The starting design was an 80-residue minibinder, modelled with two helices lying against a bacilliredoxin of the BrxA/BrxB family from Bacilli.

Target: MVYDSPIFLEIIQPMRKELTEIGFQELRSSDDVESAFAEKGITLCVVNSICGCAAGIARPAVAQAIAEGPKPDHMVTVFAGQDVEATQKARTYFKGYAPSSPSIAVLKDGNFVTLIERQQIEGHTTDDVKQKVQHALSQVQ

Starting design: DRLFERRAEEFLDLLEELEERYDEMSEEGKRQFKNMVKHAVRFLMRKFREKYESGELSRQERRQKKRLIRFARRFRRKAQ

Modelled complex:
């Protein structure tokens, strides 16, 4: 499949590294997601994407938000379109929301709390999205 | 080198196979494929340019570059 090709894997690797370098754990399977989302504490989950607003807004905003605080206990990510099984599993937790990428979810003690959807990211500033992430994390402290 | 040449050939084949089924994709699938094509074209064109500037662009890779350009123009019209 084209999404498994060496060329495409090379294209997306920097997009993965942008999150893993700041402490995000990549979830690659349904089991990975199930285990991660069951953890006690605050979990921040980024639905990563190859789209421009993920690169220009979502990933930078998340990096700035966690650097400034409040911090989650767990930072995890699924890559939409690439890690399809994990992304689909994660989306089963986001009750009331249609599939959306990029997006940013907050969970508390294994329970889904809120999702910052693509429409709240695309066309907004990095500072706006940073503040949305900070607000969501503060609400579950 | 011949590894990149083989990988590029295989990748171009897969792009064209998926293009043939584009109209049957879900709306999310179409969006993801459009994004993938955009990034793949940018990546491959950069690699071809680098090889050209270093004198390492083979005859087959010149043909692959032309094939990629034709694909990108055709797909842009189809997906617009």
């Amino acid at each position: 499949m084209v999404y498994d090709s060496p060329i495409f894997l090379e294209i997306i690797q920097p997009m993965r590294k942008e999150l893993t370098e700041i402490g995000f754990q990549e979830l690659r399977s349904s089991d990975d997601v199930e285990s991660a989302f069951a953890e006690k504490g605050i979990t921040l989950c980024v639905v990563n994407s190859i789209c421009g607003c993920a690169a220009g807004i979502a990933r930078p905003a998340v990096a700035q938000a966690i650097a400034e605080g409040p911090k989650p206990d767990h930072m995890v990510t699924v890559f939409a379109g690439q890690d399809v099984e994990a992304t689909q599993k994660a989306r089963t937790y986001f009750k009331g929301y249609a599939p959306s990428s990029p997006s940013i979810a907050v969970l508390k003690d294994g329970n889904f709390v809120t999702l910052i959807e693509r429409q709240q990211i695309e066309g907004h500033t990095t500072d706006d999205v940073k503040q949305k992430v900070q607000h969501a994390l503060s609400q579950v402290q | 080198d011949r590894l990149f040449e083989r990988r590029a050939e295989e990748f171009l084949d897969l792009l064209e196979e998926l293009e043939e089924r584009y109209d049957e994709m879900s709306e999310e699938g179409k969006r993801q494929f459009k994004n993938m094509v955009k990034h793949a074209v940018r990546f491959l064109m950069r690699k071809f340019r680098e090889k050209y500037e270093s004198g390492e662009l083979s005859r087959q890779e010149r043909r692959q570059k032309k094939r990629l350009i034709r694909f990108a123009r055709r797909f842009r019209r189809k997906a617009q």

In the binder's first helix, R7, F11, L14 and L18 covered the target's N-terminal stretch from V2 to I7. In the second, M36, F43 and L44 extended this largely hydrophobic interface, N35 and H39 met target I50, and E28 formed a salt bridge with target R91. All structures were predicted, and each effect came from comparing computed interfaces rather than from measurement.

## Trial 1: L18→F and F43→W

Binder L18 rested on target V2, and F43 on I7, E10 and I11. With both enlarged, the variant was predicted to bind far less tightly than the starting design. No reliable pose emerged. Either larger ring may have crowded the interface.

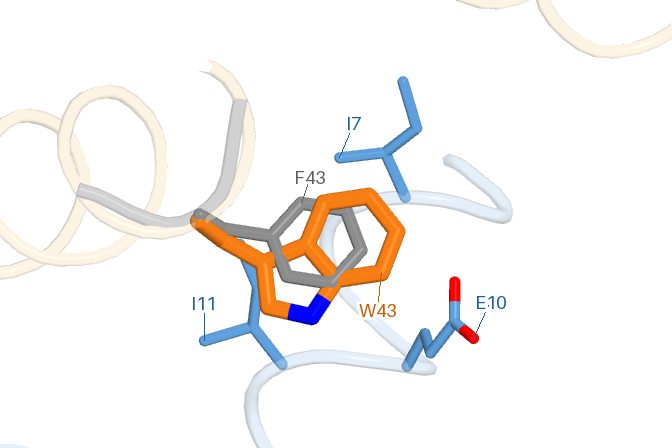
F43→W laid onto the earlier pose by target I7, E10 and I11, with the old side chain gray, the new one orange and target residues blue. These views use one predicted model apiece and draw its polar contacts as dashes; the text follows the consensus of the predictions, so the two can differ.

## Trial 2: L14→G and Q32→L

Binder L14 lay against target V2, while Q32 grazed Y3, I50 and G81. The computed verdict was favorable, and both mutations were carried forward. L32 packed against the residues glutamine had only grazed, while G14 hardly reached V2. Binder L18 shifted from target V2 to Y3, and F33 gained a backbone hydrogen bond with Y3. Leucine plausibly suited this nonpolar patch, although neither mutation was tested alone.

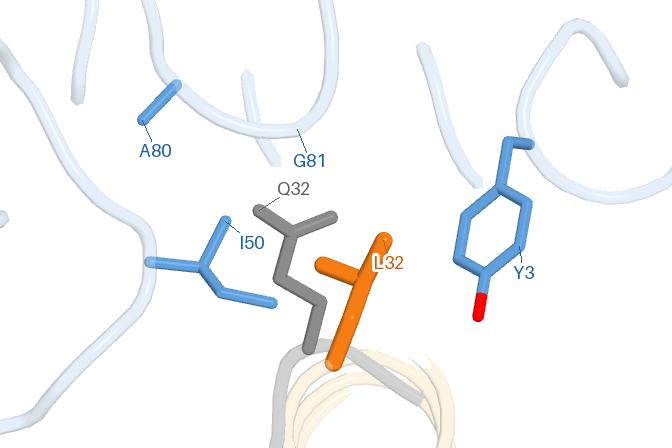
Q32→L beside target Y3, I50, A80 and G81.

## Trial 3: R31→K and F43→G

Binder R31 sat near the like-charged target R118, and F43 covered I7, E10 and I11. The variant was expected to bind much less avidly than the best design so far, and it had no dependable pose. Lysine preserved the charge, so suspicion fell mainly on glycine, which removed a large packing surface and tends to destabilize helices.

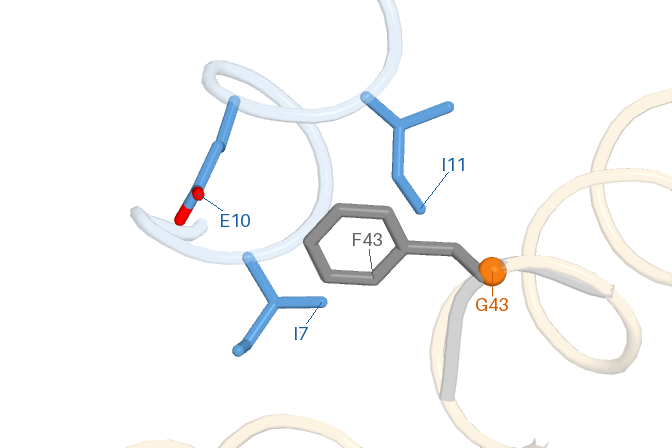
F43→G laid onto the earlier pose by target I7, E10 and I11.

## Trial 4: N35→D and L57→F

Binder N35 contacted target I50, whereas L57, in a loop, had no stable target contact. This variant was predicted to bind more tightly and became the best design so far. D35 reached target C51 as well as I50, and binder L18 regained V2. F57 stayed clear of the target, making aspartate the more direct explanation, though an indirect effect of F57 remained possible.

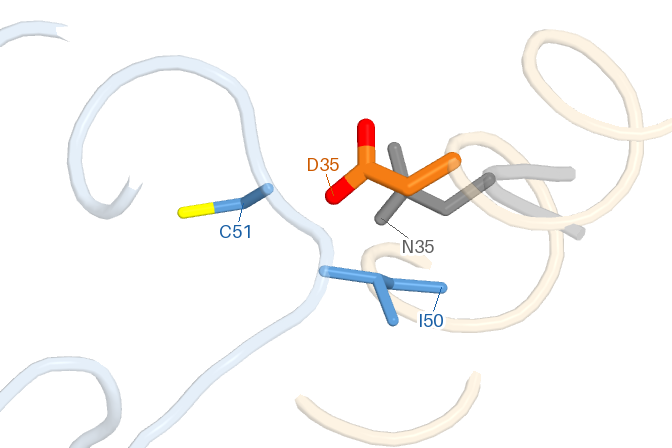
N35→D beside target I50 and C51.

## Trial 5: F33→Y and H39→R

Binder F33 brushed target Y3. H39 packed against target I11, M15 and I50 and hydrogen-bonded to the I50 backbone. The modelled effect on binding was unfavorable. R39 kept the hydrogen bond and the M15 contact but no longer packed on I11 or I50, while Y33 still only brushed Y3. A compact ring may fit among these hydrophobic residues better than a long, charged chain.

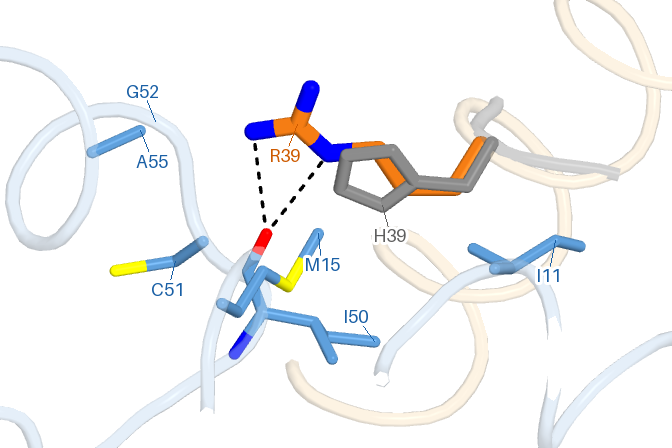
H39→R near target I11, M15, I50 and C51.

## Trial 6: A40→Y

Binder A40 made only light contact with target I11. The tyrosine variant was expected to bind far less avidly than the best design so far. It could not be placed with confidence, suggesting that this position lacked room for a bulky ring.

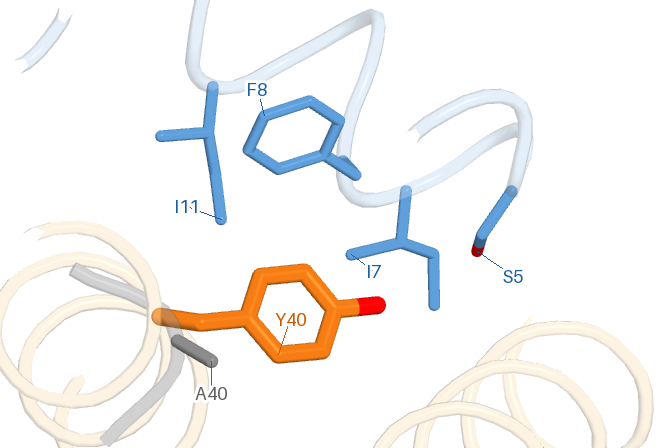
A40→Y near target S5, I7, F8 and I11.

## Trial 7: F11→L and F33→Y

Binder F11 packed against target V2 and I7, and F33 lay at the edge of Y3. The variant was predicted to bind less tightly. L11 retained only I7, and Y33 had no consistent contact. Binder L15 picked up V2, but L44 left I7, and a salt bridge between binder K47 and target E10 was lost. Leucine probably could not span the surface that phenylalanine covered.

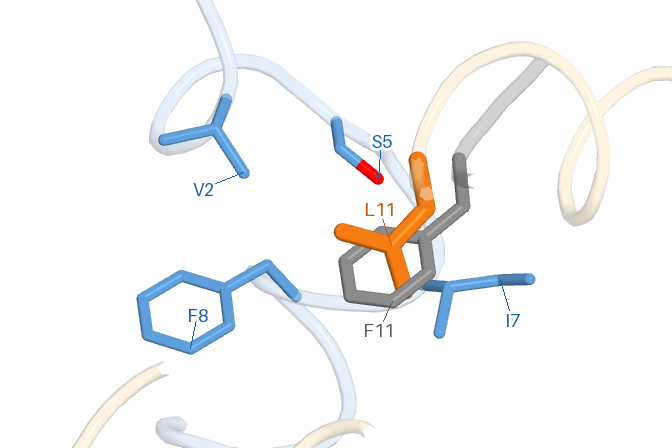
F11→L near target V2, S5, I7 and F8.

## Trial 8: D23→E

Binder D23, in the first helix, had no lasting contact with the target. The computed verdict was favorable, and the mutation was retained. E23 also stayed off the target, but binder F11 gained contact with target F8, and L15 with V2. Glutamate's greater helix propensity may have helped, though no direct contact explained the gain.

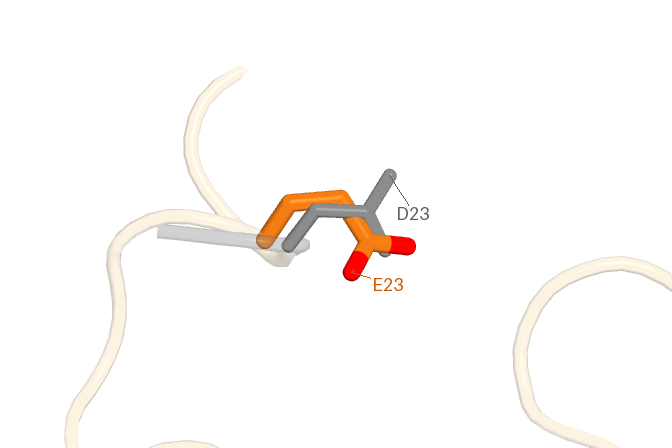
D23→E, with no target residue close enough to be drawn.

## Trial 9: F11→V

Binder F11 now spanned target V2, I7 and F8. The valine variant was expected to bind much less avidly than the best design so far. V11 reached only I7, and binder L44 and K47 lost their respective contacts with target I7 and E10. Hydrophobicity alone was apparently insufficient without the ring's reach.

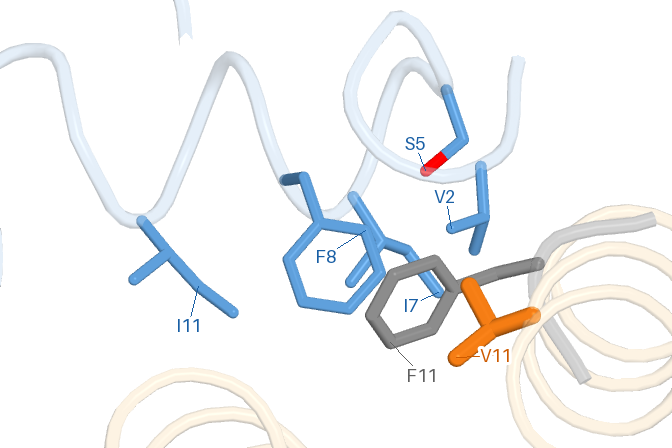
F11→V near target V2, I7, F8 and I11.

## Trial 10: F43→M

Binder F43 lay across target I7, E10 and I11. With methionine there, the design was predicted to bind far less tightly. M43 touched the same residues, so the contacts did not explain the drop. A flat, rigid ring may have complemented this surface better than a flexible chain.

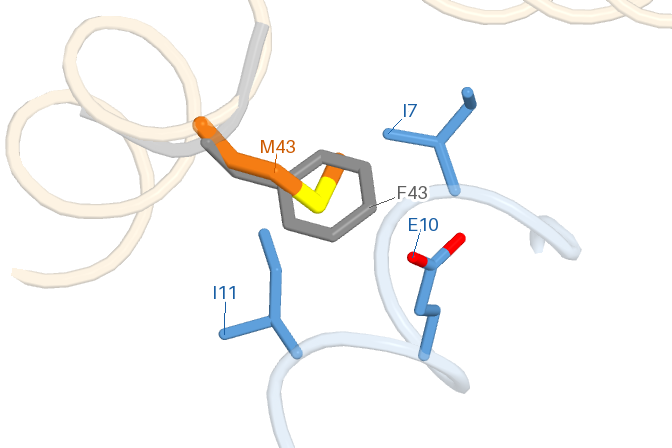
F43→M beside target I7, E10 and I11.

## Trial 11: F11→N and L32→V

Binder F11 covered target V2, I7 and F8, while L32 by now only skimmed S49, I50, A80, G81 and S101. The modelled effect on binding was strongly unfavorable, with no reliable pose. Placing a small polar amide in a hydrophobic patch was a likely cause, though valine's poorer fit to helices may have contributed.

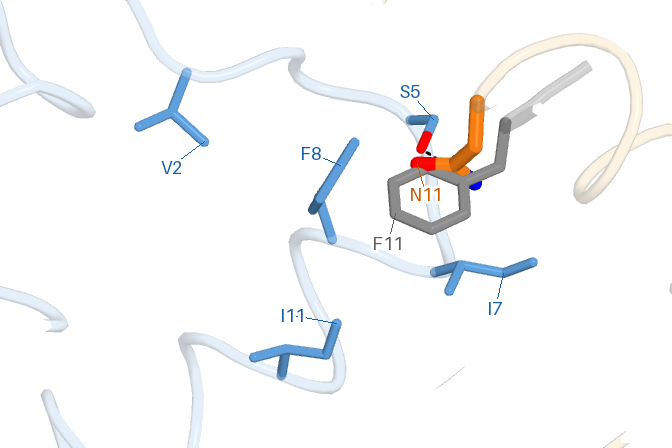
F11→N near target V2, I7, F8 and I11.

## Trial 12: A8→S and F11→H

Binder A8 grazed target I7, beside F11 on V2, I7 and F8. The variant was expected to bind far less avidly. S8 still grazed I7. H11 kept V2 and I7 and hydrogen-bonded to target S5, but lost F8, and the binder's K47 salt bridge disappeared. The new hydrogen bond apparently could not offset a smaller, more polar ring, although serine's share was unresolved.

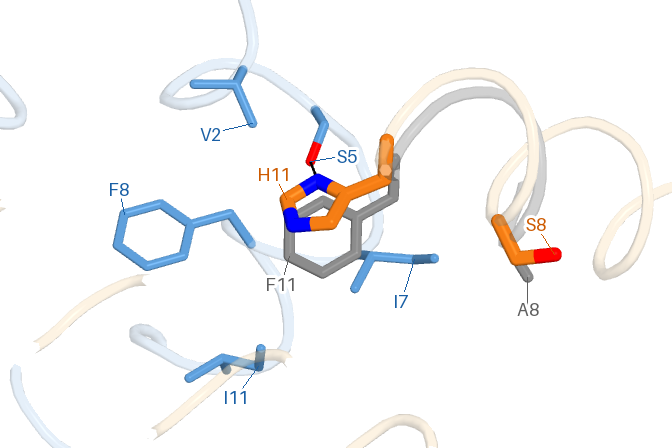
F11→H and A8→S near target V2, S5, I7 and F8.

## Trial 13: E28→D and L44→P

Binder E28 paired with target R91 and hydrogen-bonded to S101, while L44 rested on I7. The variant was predicted to bind much less tightly, and its pose was uncertain. Proline probably disrupted the second helix, and the shorter aspartate may have fallen short of its partners. These effects could not be separated.

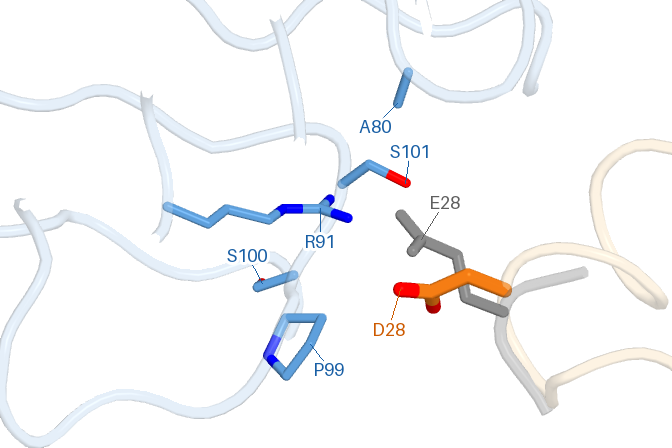
E28→D laid onto the earlier pose near target R91, P99, S100 and S101.

## Trial 14: R7→Q and L15→N

Binder R7 lay along target P6 and I7, and L15 against V2. The computed verdict was strongly unfavorable. Q7 kept both contacts, but N15 scarcely reached V2, and the binder's K47 salt bridge was lost. Weaker nonpolar packing at position 15 was a plausible cause, without excluding a role for arginine's removal.

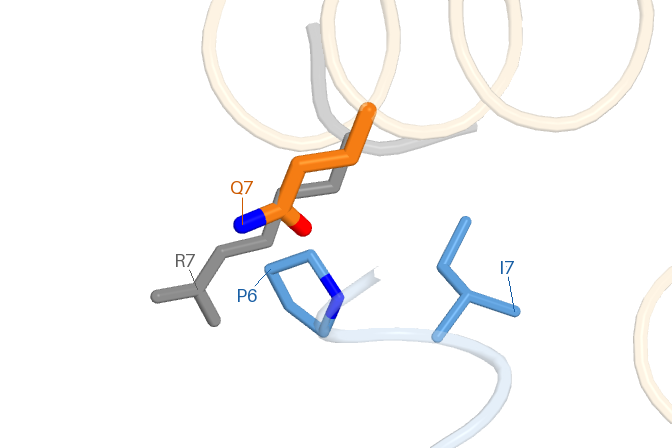
R7→Q beside target P6 and I7.

## Trial 15: F11→L and L32→A

Binder F11 contacted target V2, I7 and F8, and L32 lightly touched the loops around I50, G81 and S101. The variant was expected to bind much less avidly than the best design so far. L11 held only I7, A32 merely grazed I50, and binder L44 and K47 lost their partners. Both smaller side chains probably left target surface uncovered.

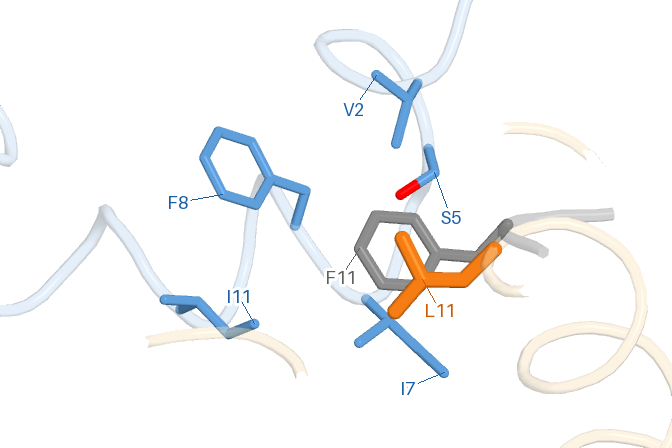
F11→L near target V2, I7, F8 and I11.

## Trial 16: M36→S

Binder M36 nestled against target V2, Y3 and F8. The serine variant was predicted to bind far less tightly. S36 retained only F8. Binder L32 packed more closely on target Y3 and I50, but E28 lost its bond to S101 and K47 its bridge to E10. A long nonpolar side chain appeared necessary to fill this space.

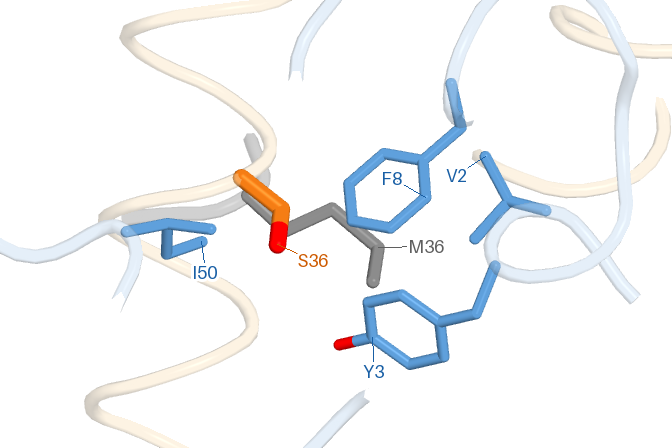
M36→S near target V2, Y3, F8 and I50.

## Trial 17: R7→N and L32→Q

Binder R7 packed along target P6 and I7, and L32 skimmed the loops near I50 and G81. The modelled effect on binding was unfavorable. N7 preserved arginine's contacts, and the restored Q32 leaned on target Y3. Elsewhere, binder F11 lost F8, L18 lost V2, and E28 lost its bond to S101. The result was consistent with a preference for leucine at 32 but did not isolate it.

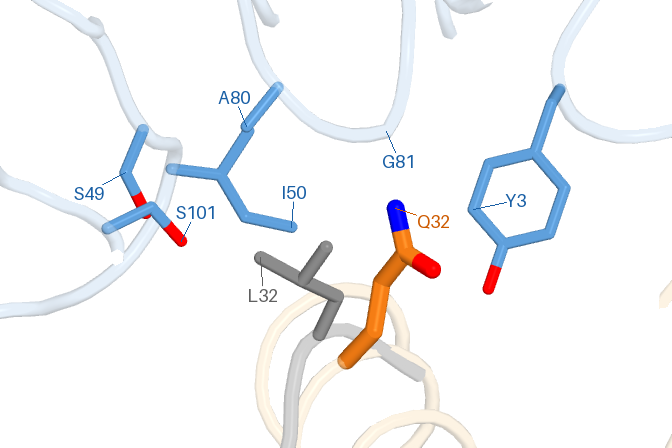
L32→Q near target Y3, I50, G81 and S101.

## Trial 18: A8→S and F11→L

Binder A8 sat at the edge of target I7, and F11 bridged V2, I7 and F8. The variant was expected to bind far less avidly. S8 remained marginal, L11 again reached only I7, and binder L18 and L44 lost their packing on the target. Loss of the phenyl ring was the likeliest reason, as in the other variants at position 11.

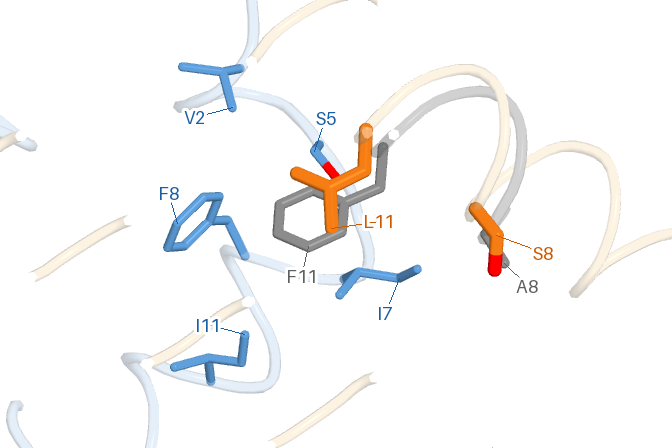
F11→L and A8→S near target V2, S5, I7 and F8.

## Final design and interface requirements

The best design came from trial 8 and carried L14→G, D23→E, Q32→L, N35→D and L57→F. Its interface was modelled with confidence, and it was predicted to bind far better than the starting design.

Final design: DRLFERRAEEFLDGLEELEERYEEMSEEGKRLFKDMVKHAVRFLMRKFREKYESGEFSRQERRQKKRLIRFARRFRRKAQ

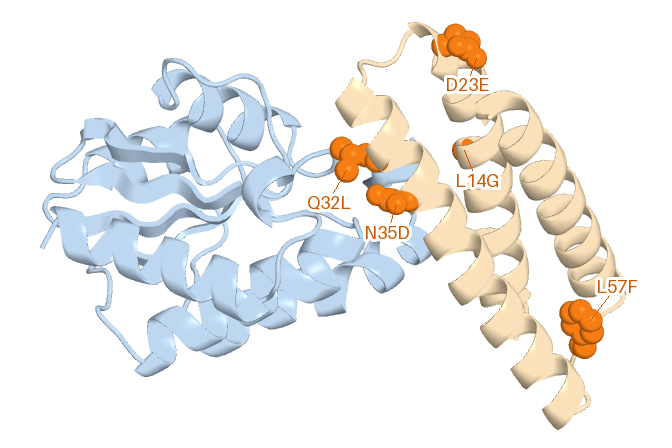
The final complex, with the target pale blue, the binder pale orange and side chains differing from the start as orange spheres.

The predictions favored broad hydrophobic cover of target V2, Y3, I7, F8 and I11. The clearest preferences, supported by single mutations, were phenylalanine at binder positions 11 and 43, methionine over serine at 36, and a small residue at 40. Binder L15, L18 and L44 completed the nonpolar surface.

Paired mutations gave more tentative support to binder L32, D35 and H39 around the target's I50 loop. At the margins, binder E28 and K47 supplied charges complementary to target R91 and E10. The predictions argued against shrinking the central hydrophobic side chains or making them polar, against added bulk at position 40, and probably against glycine or proline where the second helix meets the target.